Mutating a nanobody against a Nitrospirota BFN domain-containing protein

The target is a BFN domain-containing protein from Nitrospirota.

Target sequence: MEEHAPQTTEPLIQLEVNRVVEDSTTDTRIVVLTRADGASDLFMVWVGASEGEAIRRALDTSTTPRPMSHDLIKSFGEHLGVKMERAVLTDVKSSTYYATVFLENKGVVRTIDSRPSDAFALALRCRAPIYVTQDVWTRRSGQNLDAWLSKLETKNIGAQEV

Starting nanobody, numbered sequentially along the chain: QVQLVESGGGLVQAGGSLRLSCTASGRTSDLFFAAWFRQAPGKEREFLATVLWFNDATYYMDSVKGRFTISRDKGKNTVYLQMDSLKPEDTAVYYCTASKSLSLANAYWGQGTQVTVSS

Predicted complex (target, then binder):
Amino acid sequence: MEEHAPQTTEPLIQLEVNRVVEDSTTDTRIVVLTRADGASDLFMVWVGASEGEAIRRALDTSTTPRPMSHDLIKSFGEHLGVKMERAVLTDVKSSTYYATVFLENKGVVRTIDSRPSDAFALALRCRAPIYVTQDVWTRRSGQNLDAWLSKLETKNIGAQEV
Amino acid sequence: QVQLVESGGGLVQAGGSLRLSCTASGRTSDLFFAAWFRQAPGKEREFLATVLWFNDATYYMDSVKGRFTISRDKGKNTVYLQMDSLKPEDTAVYYCTASKSLSLANAYWGQGTQVTVSS
């Protein structure tokens, strides 16, 4: 029996991880993703501090004295002949994003459920493309940006000193 | 560690134009946004326009949309506010700000530059 590749019939939008920024109101990080087609819209995913650092290191091509967990996972895949094909943000429920990592081995594509943070960290190290489904994009891409702009508009802005 | 210096303010007749400059020094590569605010005497500080650092996208308040343009020159590390069709109600101290995060809590602020629009 040959395992069939998982299929999505929903249109996908390719994203690129642009940067990881601090959220000054919490001990979290914001992963800023932009569209690969050059559109100015953006997508933001909140992650924990350590998760954000793992992503930032991959973006900056920073190395550590010892391999970290995502480096080790990449190495396991390579030694076993497994190639990361892509990562896809497939759903969002409340404030939790779901990702699927697509792996190829000997012509067979398999999937693993993943946190977005791990999917991003691995995709960057493996140089695999990152996508979001049209549905998730439509539901979330403008919401965080509009909320941010509203806070700039109101006088309930943070510190007013230099 | 970022310093902002505004310039270009002054006196102008109604209907005229001015271009404000905000020159940034220090480590600016990791900024998230820069923005212009203004404060007229006896009024609250008012957000006008912002530019996102990583993709140069711009956003404007309705009160200035179509009259004001925010832009930046990466080579000069400078943010501009081009102000056209000026009205007496645009008279205010104009402030440049920039932040490395989504909020203004730890933002950098310039000293402000006065714009006076006479009728």

Every structure and binding outcome here is a prediction drawn from a modeled interface, and none is measured.

The first design makes Leu52Ile in the binder's CDR2, and predicted binding is essentially unchanged. Leucine lies against target Leu42 and Trp148, while isoleucine keeps only Trp148. A similarly sized hydrophobic side chain seems an adequate substitute. The starting nanobody remains the incumbent, the best design so far.

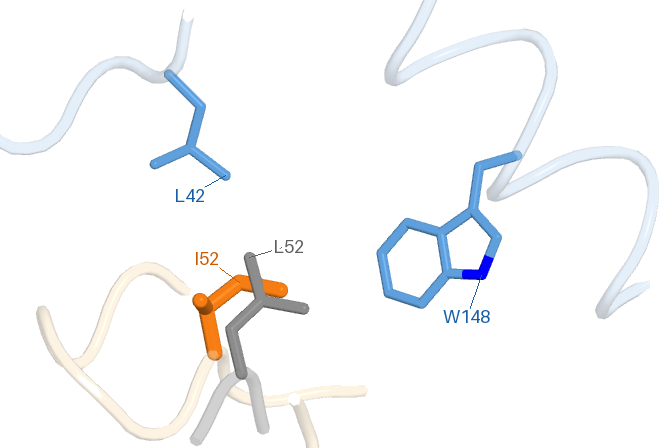
Leu52Ile beside target Leu42 and Trp148, with the old side chain gray, the new one orange and target residues blue. The close-ups each come from a single predicted structure, whose polar contacts are dashed; some don't hold up in repeat predictions, and the text doesn't count them.

Pairing Ser103Lys with Leu104Met in CDR3 has a negative predicted effect. In the incumbent, Ser103 hydrogen-bonds to target Ser24, and Leu104 rests on target Leu152 and Ile157. The mutant cannot be placed reliably, so its contacts are unknown and neither mutation can be blamed alone. Both are dropped.

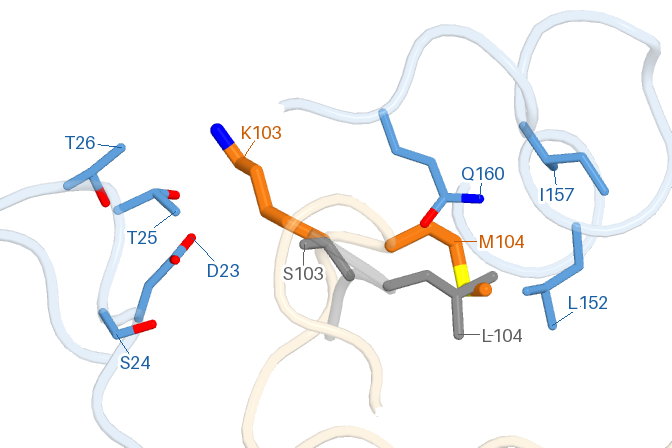
Ser103Lys and Leu104Met near target Ser24, Leu152 and Ile157.

With Asn55Ile in CDR2 and Leu102Gly in CDR3, predicted binding is much stronger. Position 55 trades a hydrogen bond to the backbone of target Ser40 for packing against Thr34, Ser40 and Leu42, while binder Phe54 loses target Leu42. Position 102 gives up packing against target Ile30 and Trp148, keeps its backbone hydrogen bond to Trp148, and gains one to the backbone of target Glu22. Glycine's flexibility may let the main chains meet, though the mutations' contributions cannot be separated. This design becomes the incumbent.

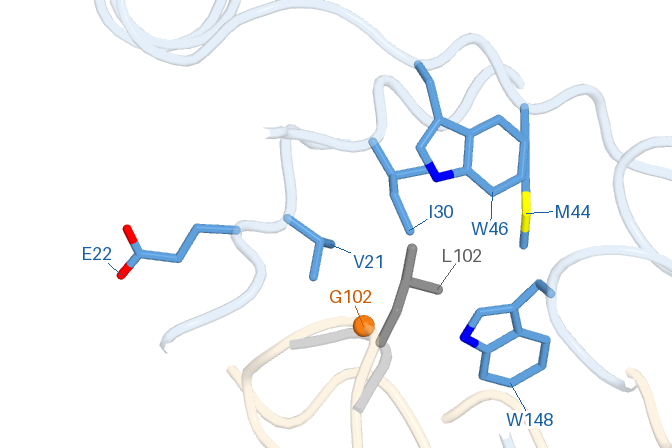
Leu102Gly among target Glu22, Ile30 and Trp148.

The Gly102Pro design is expected to be a weaker binder than this incumbent. Proline restores packing against target Ile30 and Trp148 and retains the hydrogen bond to Trp148, but loses the one to Glu22. Proline is rigid and has no backbone NH, and the result suggests that main-chain pairing matters more here than hydrophobic contact. Glycine stays.

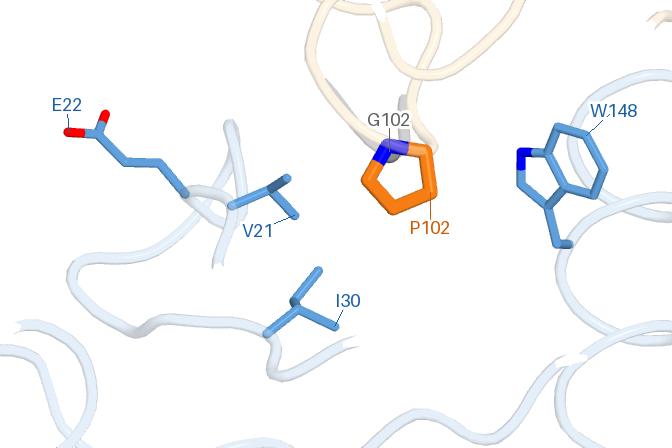
Gly102Pro with target Val21, Glu22, Ile30 and Trp148.

For Phe54Trp in CDR2, the predicted effect is negative. Phenylalanine lies across the target's strand residues Asn18, Arg19 and Val32, whereas tryptophan retains only Arg19 and Val32. The larger ring may fit this surface less well, and it is not kept.

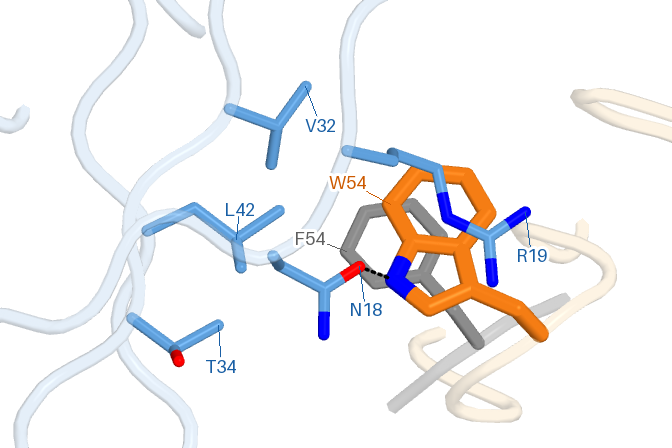
Phe54Trp near target Asn18, Arg19 and Val32.

Combining Phe32Tyr in CDR1 with Ala107Ile in CDR3 makes predicted binding much weaker. Binder Phe32 nestles among target Arg19, Val21, Val32 and Trp148, while binder Ala107 has no persistent contact. Burying a hydroxyl in that largely nonpolar site could be costly, but the mutant has no trustworthy bound model, and Ile107 might instead disturb its own loop. The incumbent stands.

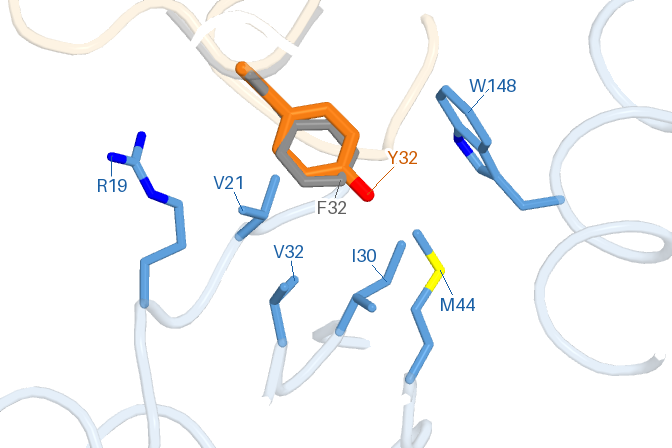
Phe32Tyr laid onto the earlier design's pose, among target Arg19, Val21, Val32 and Trp148.

A design carrying Thr50Ile in CDR2 and Gly102Val is expected to be a weaker binder. Position 50 shifts from target Leu152 to Trp148 and Leu149. Val102 touches target Val21, Asp23, Ile30 and Trp148 but, like proline, lacks the backbone bond to Glu22. Binder Phe47 also loses target Leu152, and binder Leu104 loses target Ile157. This fits a preference for glycine, although either mutation could be responsible. Neither is retained.

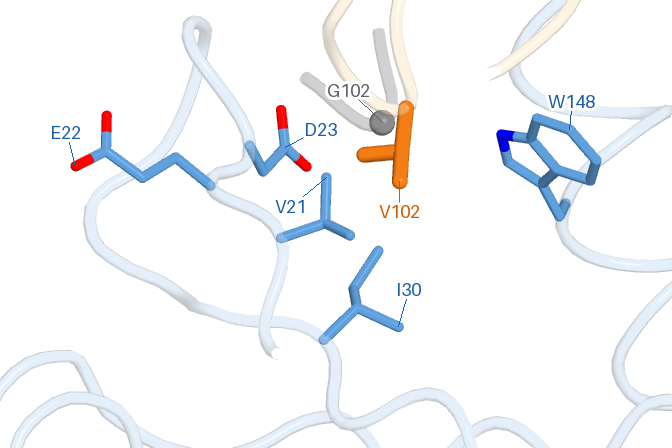
Gly102Val with target Val21, Glu22, Asp23, Ile30 and Trp148.

Tyr108Lys in CDR3 leaves predicted binding about level. Neither side chain engages the target consistently, which probably explains why a charge can replace an aromatic ring. Binder Leu104 loses touch with target Ile157 at no evident cost. The incumbent keeps its tyrosine.

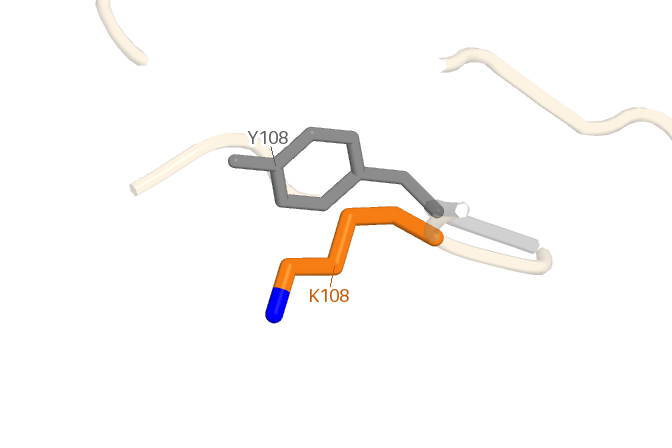
Tyr108Lys, with no target residue close enough to be drawn.

When Ile55Arg accompanies Gly102Pro, the predicted effect is strongly negative. Arginine still meets target Thr34 and Ser40 and adds hydrogen bonds to the backbones of Gly38 and Ala39, but it loses target Leu42, which binder Phe54 regains. Proline again exchanges the bond to target Glu22 for packing. Since proline alone is less damaging, arginine probably adds a penalty despite its hydrogen bonds. Both mutations are discarded.

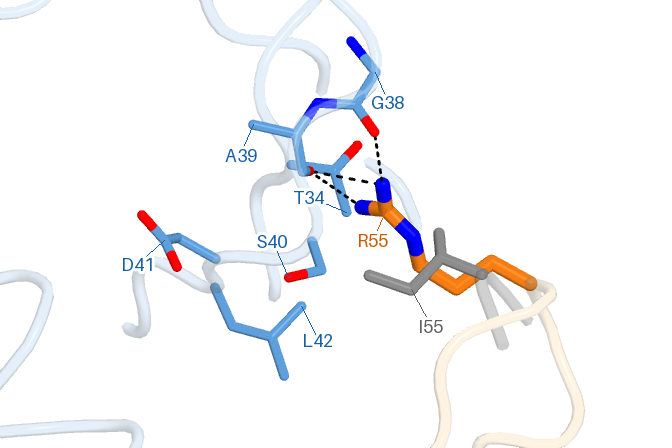
Ile55Arg near target Thr34, Gly38, Ala39, Ser40 and Leu42.

Phe54Gln together with Ser103Lys gives much weaker predicted binding. Polar glutamine replaces the ring that covers target Asn18, Arg19 and Val32, and long, charged lysine replaces a serine that only grazes target Asp23, Ser24 and Thr25. No dependable bound arrangement emerges, as in the earlier Lys103 design. That casts suspicion on lysine without isolating it, and the incumbent is unchanged.

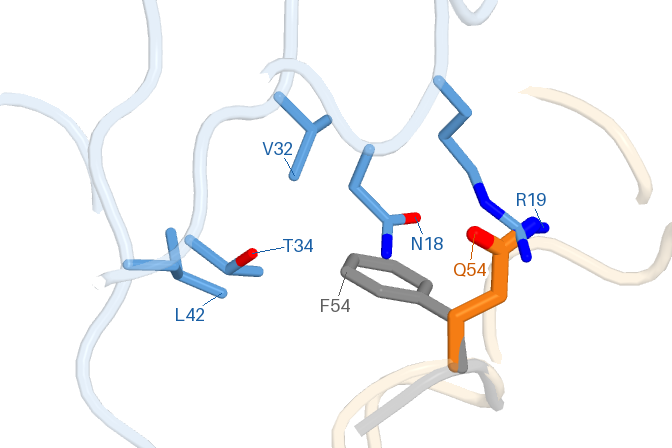
Phe54Gln laid onto the earlier design's pose, near target Asn18, Arg19 and Val32.

The next design makes Phe54Ile, with a roughly neutral predicted effect. Isoleucine keeps target Asn18 and Arg19 and reaches Leu42 in place of Val32, while binder Ile55 picks up target Asp41. The position apparently does not need an aromatic ring, since a moderately sized aliphatic group serves about as well. Phe54 is carried forward.

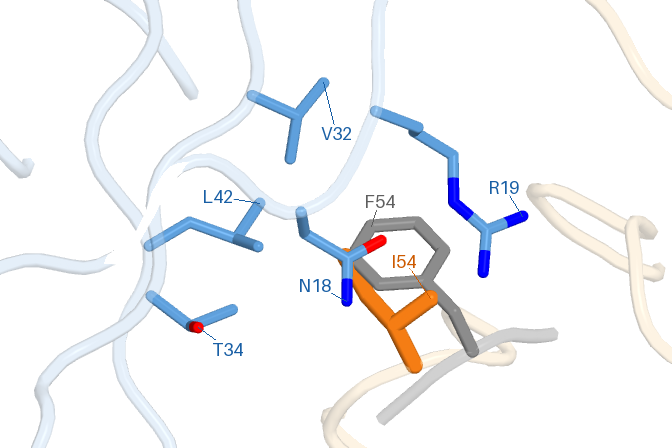
Phe54Ile near target Asn18, Arg19, Val32 and Leu42.

With Leu104Asp, the nanobody is expected to be a much weaker binder. Leucine sits against the target's helical residues Leu152 and Ile157, and the aspartate design has no reliable placement. A carboxylate is costly to strip of water, and these nonpolar partners would probably offer little in return. Leucine stays.

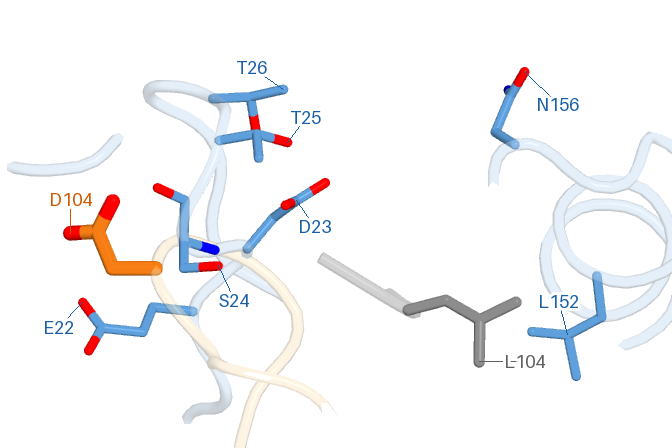
Leu104Asp laid onto the earlier design's pose, near target Glu22, Asp23, Leu152 and Asn156.

Tyr59Ile in CDR2 has a strongly negative predicted effect. Both side chains contact target Leu145 and Leu149, so the local contacts do not explain the drop. Elsewhere, binder Leu31 loses its backbone hydrogen bond to target Arg19, binder Leu104 loses target Ile157, and binder Phe47 gains target Leu149. These shifts hint that tyrosine helps seat the whole nanobody, and it is retained.

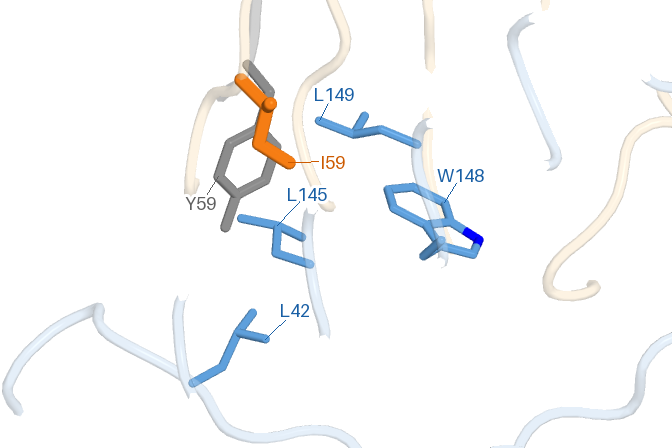
Tyr59Ile with target Leu42, Leu145, Trp148 and Leu149.

After Ala57Arg in CDR2, predicted binding is stronger. Alanine merely brushes target Ser40, whereas arginine hydrogen-bonds to that residue's backbone and forms a salt bridge with target Asp41. Its length and positive charge appear well suited to this loop. Binder Phe32, Phe37 and Ile55 also gain contact with target Met44, Ile157 and Asp41, respectively. This design takes over as incumbent.

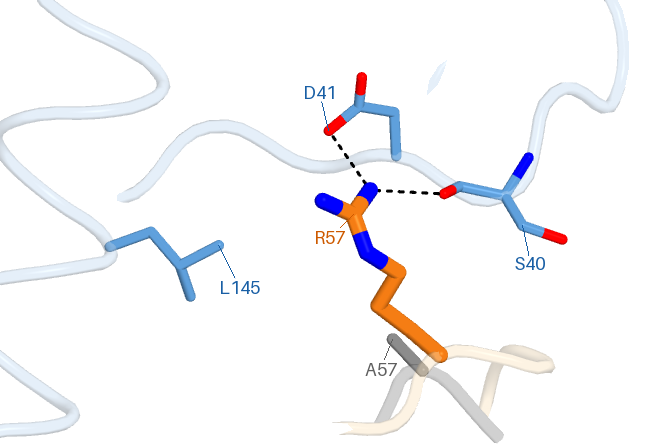
Ala57Arg beside target Ser40, Asp41 and Leu145.

Adding Leu52Phe has a positive predicted effect. In the incumbent, leucine reaches only target Trp148, while phenylalanine spans Leu42, Met44, Leu145 and Trp148. The ring seems to fill a hydrophobic space between strand and helix that isoleucine did not. Binder Phe32 and Phe37 lose their newly gained contacts, and binder Arg57 loses its hydrogen bond to target Ser40 but keeps the salt bridge. The mutation is accepted.

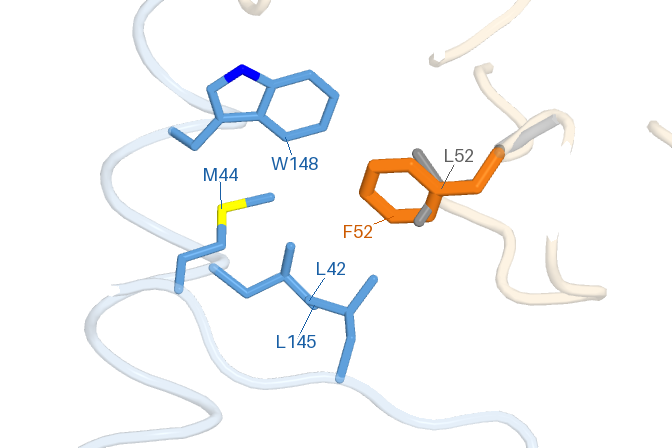
Leu52Phe among target Leu42, Met44, Leu145 and Trp148.

The best design overall carries Leu52Phe, Asn55Ile, Ala57Arg and Leu102Gly, and is expected to be a much stronger binder than the starting nanobody.

Final sequence: QVQLVESGGGLVQAGGSLRLSCTASGRTSDLFFAAWFRQAPGKEREFLATVFWFIDRTYYMDSVKGRFTISRDKGKNTVYLQMDSLKPEDTAVYYCTASKSGSLANAYWGQGTQVTVSS

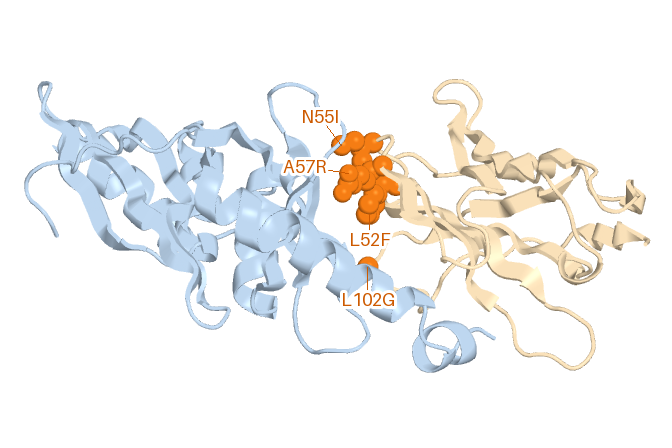
The final complex, with the target pale blue, the binder pale orange and the side chains that differ from the start as orange spheres.

Against this target, the predictions favor a binder that covers the hydrophobic surface around target Trp148 and makes polar links at its edges. On the binder, that means phenylalanine at 52 alongside the retained Phe32, Tyr59 and Leu104, with a moderately sized hydrophobic residue, phenylalanine or isoleucine, at 54. They also favor arginine at 57 to pair with target Asp41, and glycine at 102 for backbone pairing with target Glu22, in combination with isoleucine at 55.

They disfavor proline at binder position 102, tryptophan at 54, isoleucine at 59 and aspartate at 104. Lys103, Arg55, Tyr32 and Val102 are among the more tentative things to avoid, because each appears only alongside another mutation. Extra packing or hydrogen bonding does not by itself ensure stronger predicted binding, particularly when the backbone link to target Glu22 is lost.